# Fitting a nanobody to a VapC toxin

How can a binder cover exposed hydrophobic side chains while also satisfying the charges and backbone groups beside them? That is the problem at this site on a type II toxin-antitoxin system VapC family toxin from Bacteroidota, where helices mix leucine and isoleucine with glutamate and lysine, and loops lie alongside. All structures and shifts in binding described here come from computation, with no experiment to confirm them.

Target: MSGNKLLVDTNILIYFLKGESTVVEFLKDKEIFISFITELELLVFPTNNISEETLIKSLIANCRIIQYNEEIKKLTIEIRRNTKVKLPDSIVAATSIFLSIPLVSADKGFSRLKLGNTLIMDLG

Starting nanobody: DVQLQASGGGSVQAGGSLRLSCVASQNILKDYVVGWYRQVPGSQRERVALILYGLIFYAGSVEGRFTISRDNAKNSIYLQMNNLKPEDSAVYYCRAFSGGDYWGQGTQVTVSS

Co-folded model of the target and the binder:
């Protein structure tokens, strides 16, 4: 059982960077995986200064980035064809299934989908 | 809470067949990622087969010999194992990986030469 391994979406990592205590404590001492989509979303996230850019790059460097591969491709296609989930989120869900580890998200849409093992954080 | 009960293991000669069954305690199969895993002592569990909607994957080592299926009316998942080889000997576990991470208790498969 992979109790210390988590796939994390972009919004959770933004909460982490802002110091949201629930997220910071939850991710502490975990092995954090992200999709290549999440990496891209973080790198294009608007920042106001070099310190914020440095924090984002440092955060990415401490994550394990999962690239697109043939299994993730097939999973993504099947999810997209059988649900209303948009393509980027389908890739994230497919990556969680491929790794067989929980996806941590603040988006209740992932929970209602009931695909994979999604841990929903109520941050608001 | 979802409970999974695996059965159907046993001892067979190489070239033989077995059919494993896994019954879920509630109706979980329609939108669930379900599959079979196996574990040889001293090793990590490896994925043997997976179903998600109409998509089925097999590990390369079992492709063409094993067939995963499900019966939603019986809340059951099956693994038909044909042309068994000694290297298929392991404890086989069913898993449901949706809305949580649920494992069956395992069923031993032993294939002798």
């Amino acid at each position: 059982m992979s109790g210390n391994k988590l796939l994390v979406d972009t919004n959770i990592l933004i909460y982490f960077l802002k110091g949201e205590s629930t997220v910071v404590e939850f991710l502490k001492d975990k092995e954090i995986f992200i999709s290549f989509i999440t990496e891209l979303e973080l790198l294009v996230f608007p920042t106001n200064n070099i310190s914020e850019e440095t924090l984002i790059k440092s955060l990415i460097a401490n994550c394990r980035i999962i690239q697109y591969n043939e299994e993730i491709k097939k999973l993504t296609i099947e999810i997209r064809r059988n649900t209303k989930v948009k393509l980027p989120d389908s890739i994230v869900a497919a990556t969680s299934i491929f790794l067989s580890i929980p996806l941590v998200s603040a988006d209740k849409g992932f929970s209602r989908l009931k695909l994979g093992n999604t841990l929903i954080m109520d941050l608001g | 809470d979802v409970q999974l009960q695996a059965s159907g293991g046993g001892s067979v000669q190489a070239g033989g067949s077995l059919r494993l069954s896994c019954v879920a305690s509630q109706n979980i199969l329609k939108d669930y990622v379900v599959g079979w895993y196996r574990q040889v002592p001293g090793s990590q569990r490896e994925r043997v087969a997976l179903i998600l909607y109409g998509l089925i994957f097999y590990a390369g080592s079992v492709e063409g010999r094993f067939t995963i299926s499900r019966d939603n009316a019986k809340n059951s998942i099956y693994l038909q194992m044909n042309n068994l080889k000694p290297e298929d000997s392991a404890v086989y576990y069913c898993r449901a990986f949706s809305g949580g991470d649920y494992w069956g208790q395992g069923t031993q498969v032993t294939v002798s030469s």

Numbering runs sequentially along each chain and follows no antibody scheme. CDR1, CDR2 and CDR3 are the nanobody's binding loops. Each candidate is built on the best design so far, the baseline, and compared with it.

## CDR2 against the helices, CDR3 against the loop

Q: Binder Leu50 only grazes target Ile97. What does Leu50Tyr do?

A: Predicted binding is stronger, and the edit enters the baseline. Tyr50 hydrogen-bonds to target Glu71 and rests against Glu71 and Leu75, while binder Arg47 gains a hydrogen bond to the backbone of target Phe98. Tyrosine probably suits this mixed patch by offering both a nonpolar ring and a hydroxyl.

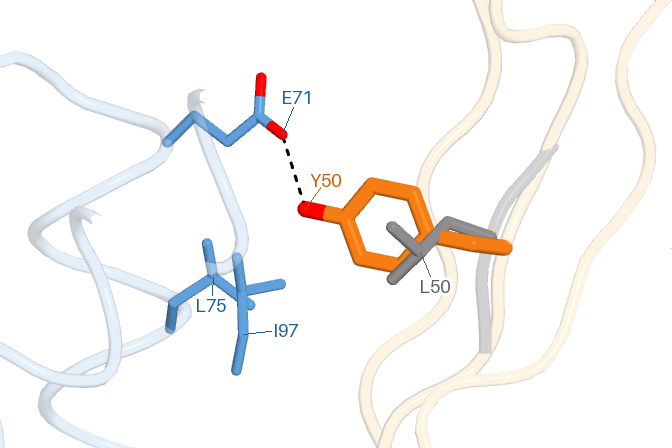
Leu50Tyr, with the old side chain in gray, the new one in orange, and target Glu71, Leu75 and Ile97 in blue. In every panel, a dashed line is a polar contact in that particular model; the description keeps to bonds found in a majority of the models.

Q: Binder Tyr53 lies against target Glu78, Asn82 and Leu115, and binder Gly99 shares a backbone hydrogen bond with target Gly116. How does Tyr53Phe + Gly99Asp fare?

A: By the model, this candidate is far less likely to bind. It cannot be placed reliably on the target, and the effect of the lost hydroxyl cannot be separated from that of the added carboxylate.

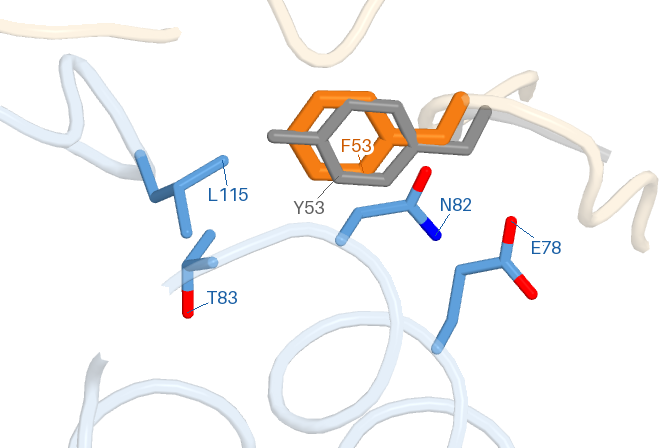
Tyr53Phe beside target Glu78, Asn82, Thr83 and Leu115.

Q: Binder Gly99 holds target Gly116 through its backbone. What follows from Gly99Ser alone?

A: Predicted binding is weaker. Ser99 keeps that bond, but binder Phe97 loses its backbone bond to target Gly116 as binder Ser98 gains one to target Asn117. Even a small side chain seems to alter how the chains pair.

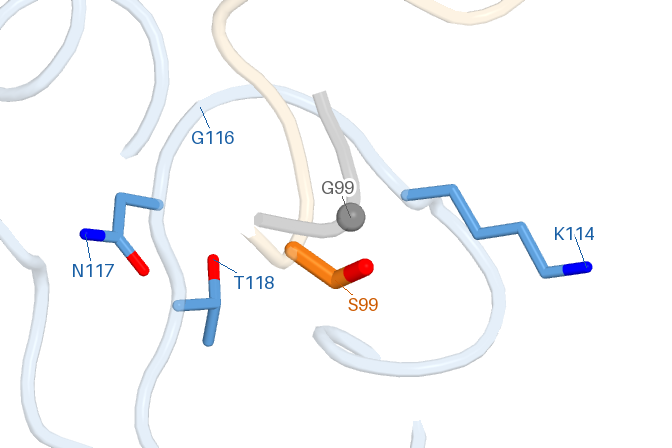
Gly99Ser with target Lys114, Gly116, Asn117 and Thr118.

Q: Binder Leu55 nestles among target Lys74, Leu75 and Glu78. What is the effect of Leu55Asp?

A: Modelled binding is much weaker, and no dependable complex emerges. Aspartate probably strips nonpolar cover from the helix and brings a negative charge close to target Glu78, outweighing any attraction to Lys74.

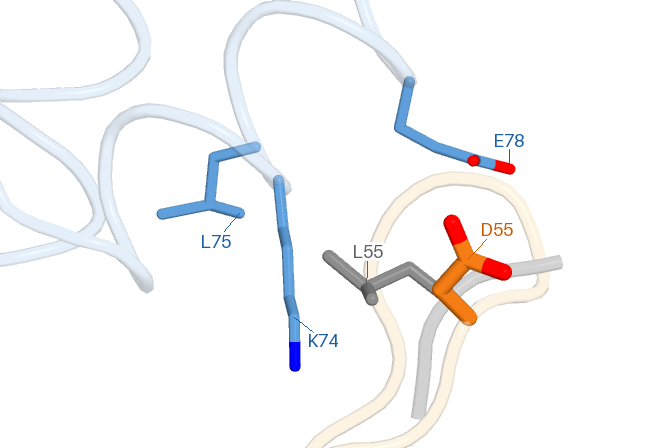
Leu55Asp laid onto the earlier design's pose, with target Lys74, Leu75 and Glu78.

Q: The backbone of binder Gly54 hydrogen-bonds to target Glu78. What happens with Gly54Asp?

A: The model finds this candidate more likely to bind, and it becomes the baseline. Asp54 retains the backbone bond, and binder Leu52 now reaches target Leu115. The new carboxylate sits near the like charge of target Glu78, so the contacts do not readily explain the gain. Replacing a flexible glycine may steady CDR2.

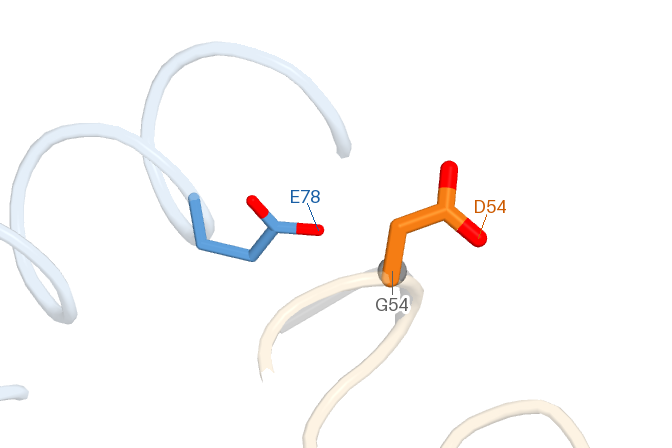
Gly54Asp next to target Glu78.

Q: In this baseline, binder Gly99 makes backbone hydrogen bonds with target Lys114 and Gly116. How does Gly99Ser do in this setting?

A: It weakens predicted binding. Ser99 merely brushes target Lys114, Gly116 and Asn117. Binder Ser98 gains a backbone bond to target Asn117, but binder Phe97 loses its bond to target Gly116 and its contact with Ile101, and binder Leu52 leaves target Ile79. The disturbance apparently spreads beyond CDR3.

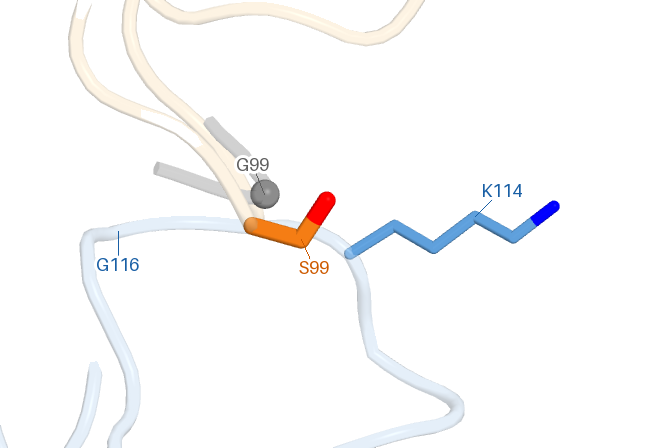
Gly99Ser with target Lys114 and Gly116.

## The rim and the hydrophobic centre

Q: Binder Phe57 leans on target Glu71, and binder Asp101 skims target Asn117. What comes of Phe57Tyr + Asp101Asn?

A: The candidate is less likely to bind, by the model. Both new residues keep the old contacts, while binder Gly99 loses its backbone bond to target Lys114. The local contacts offer little explanation, and neither edit can be singled out.

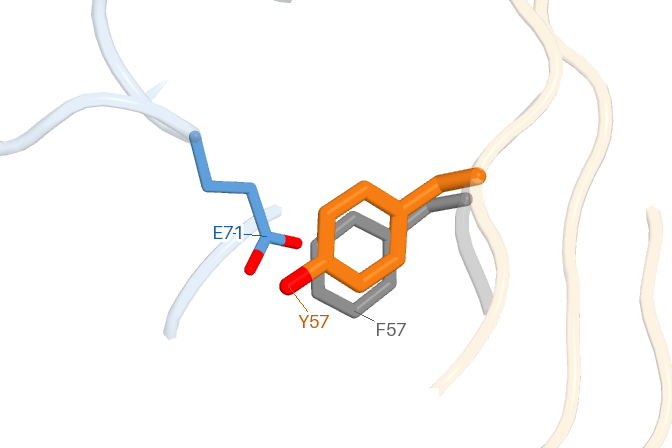
Phe57Tyr beside target Glu71.

Q: Binder Val33 sits against target Ile97, and binder Ser98 lightly touches target Lys114, Leu115 and Gly116. What does Val33Phe + Ser98Thr do?

A: Predicted binding is far weaker, with no trustworthy placement of the nanobody. A phenyl ring may be too large for valine's space, though branched threonine could also disturb CDR3.

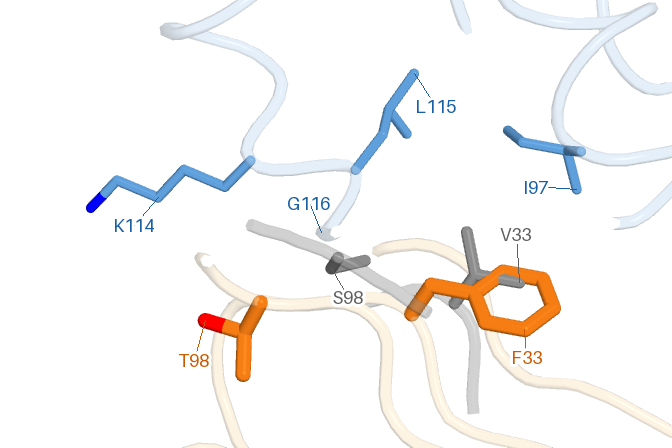
Val33Phe + Ser98Thr with target Ile97, Lys114, Leu115 and Gly116.

Q: Binder Tyr53 contacts target Glu78, Asn82 and Leu115. Binder Phe97 spans target Ile97, Ser100, Ile101, Gly116 and Asn117, with a backbone bond to Gly116. How does Tyr53His + Phe97Thr compare?

A: Binding becomes much less likely in the model. His53 is left against target Glu78 alone, and Thr97 against target Gly116. The nanobody shifts, breaking its Arg47 salt bridge to target Glu71, its Leu52 contact with target Ile79 and its Asp54 backbone bond to target Glu78. One or both of the original rings probably help fix its orientation.

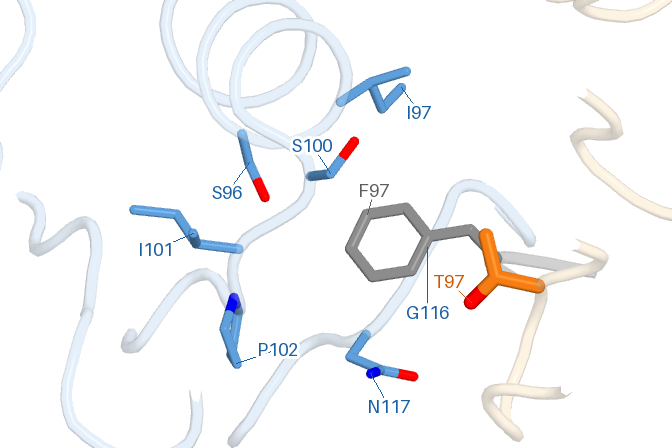
Phe97Thr among target Ile97, Ser100, Ile101, Gly116 and Asn117.

Q: Binder Asp31 just reaches target Leu115, while binder Gly99 pairs with the backbone of target Lys114 and Gly116. What about Asp31Ser + Gly99Asp?

A: Computed binding is far weaker, and the model settles on no convincing arrangement. Asp99 is the likelier cause, since even serine is unfavourable there, but this pair does not isolate it.

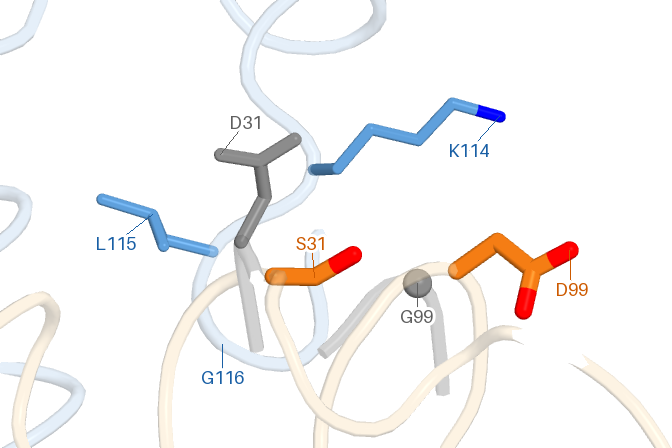
Asp31Ser + Gly99Asp laid onto the earlier design's pose, with target Lys114, Leu115 and Gly116.

Q: Binder Leu52 bridges target Ile79 and Leu115. What does Leu52Phe change?

A: Predicted binding is about the same, so leucine stays. Phe52 additionally reaches target Leu75, Glu78 and Ile97. However, binder Tyr53 loses target Leu115, and CDR3 loses the backbone bonds from its Phe97 to target Gly116 and its Gly99 to target Lys114. The ring's gains seem to be offset by its neighbours' losses.

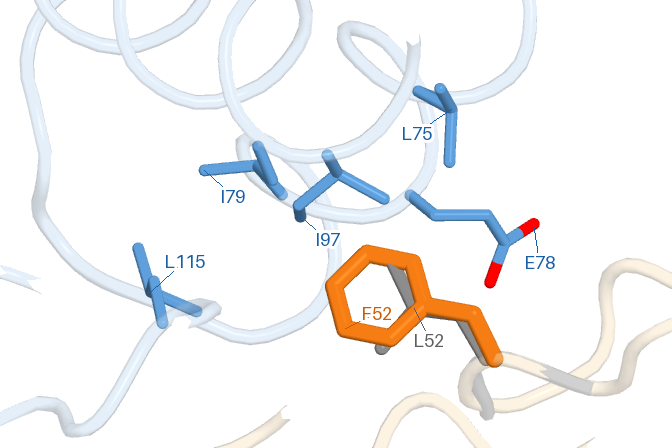
Leu52Phe amid target Leu75, Glu78, Ile79, Ile97 and Leu115.

## The CDR3 glycines and the Glu71 patch

Q: Binder Gly99 lies backbone to backbone with target Lys114 and Gly116. What results from Gly99Ile?

A: The model makes this candidate far less likely to bind. Ile99 keeps only the bond to target Gly116, and binder Ser98 gains one to target Asn117. Binder Phe97 comes away from target Ser100 and Ile101, as does binder Leu52 from target Ile79. Isoleucine costs more than serine, which suggests too little room or a backbone shape that favours glycine.

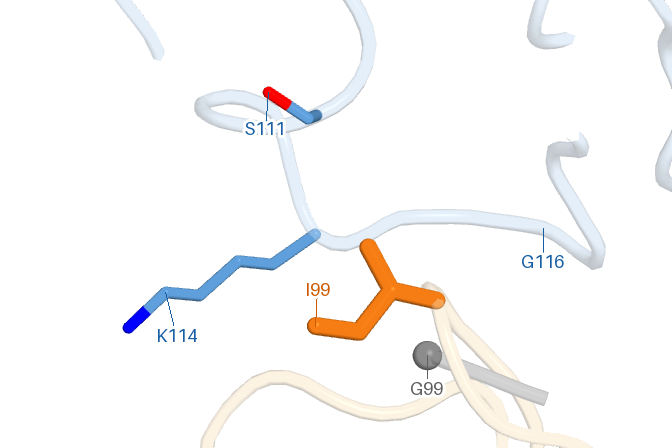
Gly99Ile near target Ser111, Lys114 and Gly116.

Q: Binder Tyr50 covers target Glu71 and Leu75 and hydrogen-bonds to the former, while binder Gly99 bonds to target Lys114 and Gly116. How does Tyr50Ala + Gly99Leu fare?

A: Predicted binding is much weaker, and the bound position is uncertain. Alanine removes both ring and hydroxyl, and leucine probably crowds the backbone pairing. Either could account for the loss.

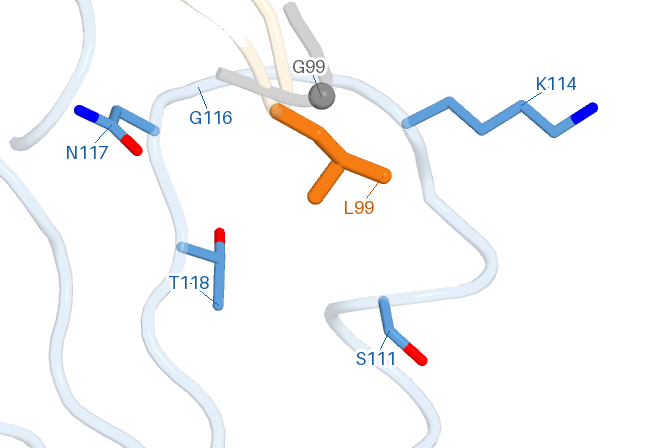
Gly99Leu with target Ser111, Lys114, Gly116, Asn117 and Thr118.

Q: Binder Tyr50 engages target Glu71 and Leu75, and binder Gly100 has faint contact with target Gly116 and Asn117. What does Tyr50Ser + Gly100Ala bring?

A: This candidate is far less likely to bind, by the model, which yields no reliable complex. Serine has a hydroxyl but is probably too short to stand in for tyrosine. The methyl added to CDR3 may also contribute.

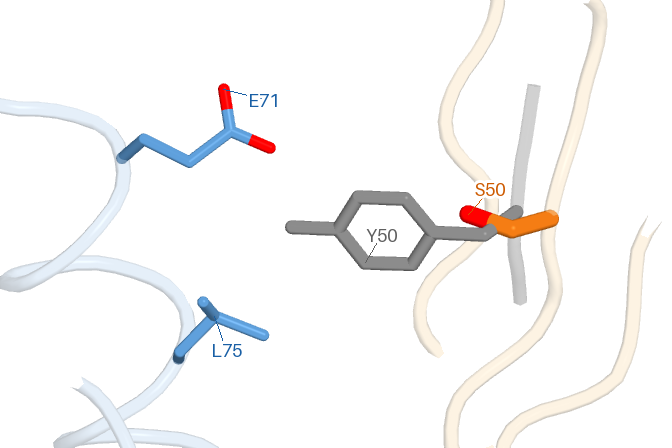
Tyr50Ser facing target Glu71 and Leu75.

## CDR1 and the flanks of CDR2

Q: Binder Val33 meets target Ile97. What is the effect of Val33Met?

A: Modelled binding is far weaker. Met33 still meets target Ile97, but binder Tyr37 loses its hydrogen bond to target Ser100, binder Phe97 loses contact with that serine, and binder Leu52 parts from target Ile79. A longer side chain may prop the surfaces apart, which would also fit the candidate carrying Phe33.

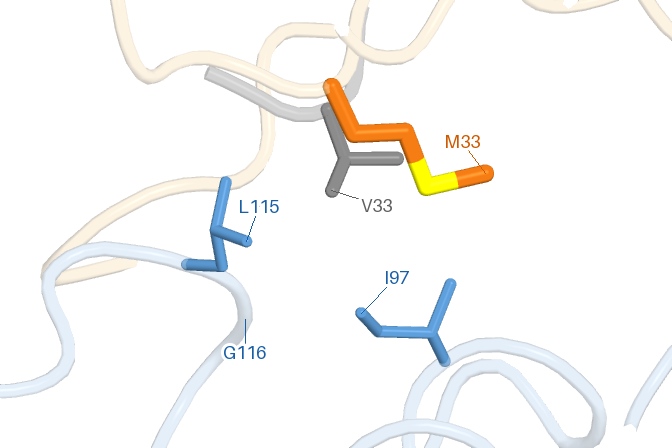
Val33Met with target Ile97, Leu115 and Gly116.

Q: Binder Asp31 grazes target Leu115, and binder Phe57 rests on target Glu71. What follows from Asp31Glu + Phe57Leu?

A: Predicted binding is stronger, and both edits join the baseline. Leu57 contacts target Leu75 as well as Glu71, while Glu31 brushes target Leu113, Lys114 and Leu115. The gain comes although binder Phe97 loses target Ile97 and binder Gly99 loses its bond to target Lys114. Leucine may fit the helix better, or glutamate may be drawn toward the lysine, but neither is tested alone.

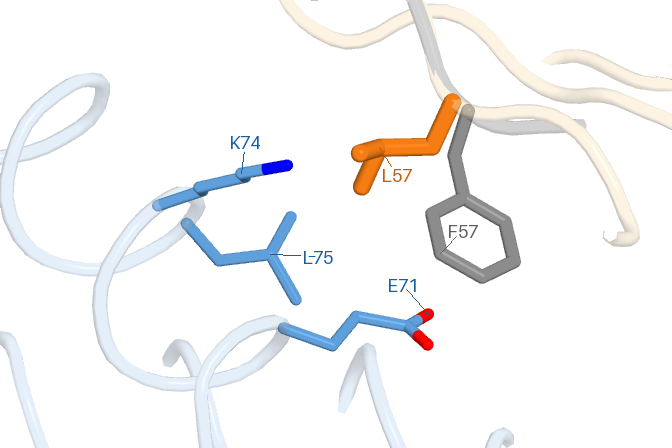
Phe57Leu beside target Glu71, Lys74 and Leu75.

Q: Binder Tyr53 now lies over target Glu78, Asn82, Thr83 and Leu115. How does Tyr53Trp compare?

A: The modelled likelihood of binding is essentially unchanged, and tyrosine remains. Trp53 keeps those partners and adds target Ile79, but binder Leu52 loses that residue and binder Leu57 loses target Leu75. The larger ring appears mainly to redistribute contact.

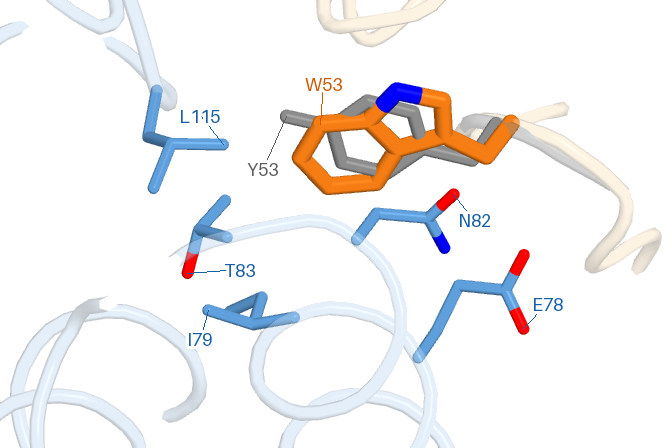
Tyr53Trp with target Glu78, Ile79, Asn82, Thr83 and Leu115.

Q: Binder Leu52 touches target Ile79. What does Leu52Ile do?

A: Predicted binding holds about level, and the baseline keeps leucine. Ile52 contacts target Leu115 instead, plausibly an even trade between hydrophobic partners.

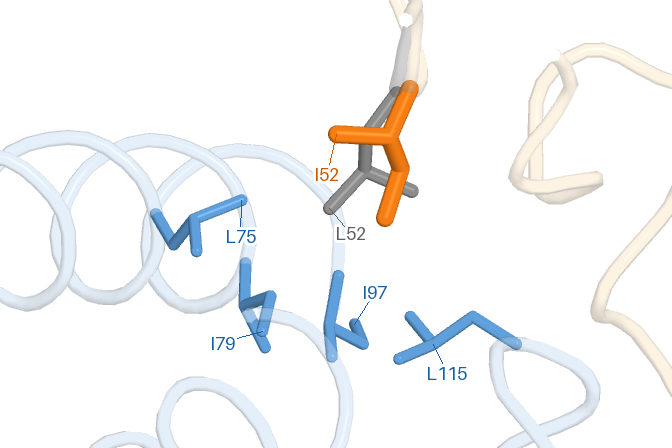
Leu52Ile among target Leu75, Ile79, Ile97 and Leu115.

## The whole interface

The best design carries Asp31Glu + Leu50Tyr + Gly54Asp + Phe57Leu. Its predicted binding is far stronger than that of the starting nanobody, though confidence in the modelled interface is moderate.

Final nanobody: DVQLQASGGGSVQAGGSLRLSCVASQNILKEYVVGWYRQVPGSQRERVAYILYDLILYAGSVEGRFTISRDNAKNSIYLQMNNLKPEDSAVYYCRAFSGGDYWGQGTQVTVSS

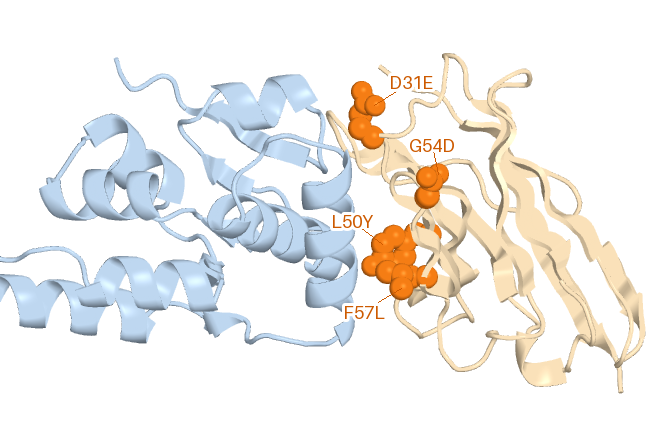
The final complex, with the target in pale blue, the binder in pale orange and side chains that differ from the start as orange spheres.

Along the target's helices, the predictions favour nonpolar cover combined with hydrogen bonds: binder Tyr50 at target Glu71 and Leu75, and binder Leu55 across target Lys74, Leu75 and Glu78. Aspartate is preferred to glycine at binder position 54, and Glu31 and Leu57 are supported only as a pair. Binder position 52 accepts leucine, isoleucine or phenylalanine, and position 53 tyrosine or tryptophan, with no evident reward for extra bulk.

Along the target's loops, the favoured designs keep the broad ring of binder Phe97 and a glycine at 99 paired with target Gly116. Binder Tyr37, Arg47 and Arg95 hydrogen-bond to target Ser100, and Arg47 also forms a salt bridge with target Glu71, although no edit tests these residues.

In the binder, the predictions argue against a side chain at 99, a negative charge at 55 and a residue longer than valine at 33. On the less direct evidence of paired edits, they also discourage shrinking the aromatic residues at 50, 53 and 97.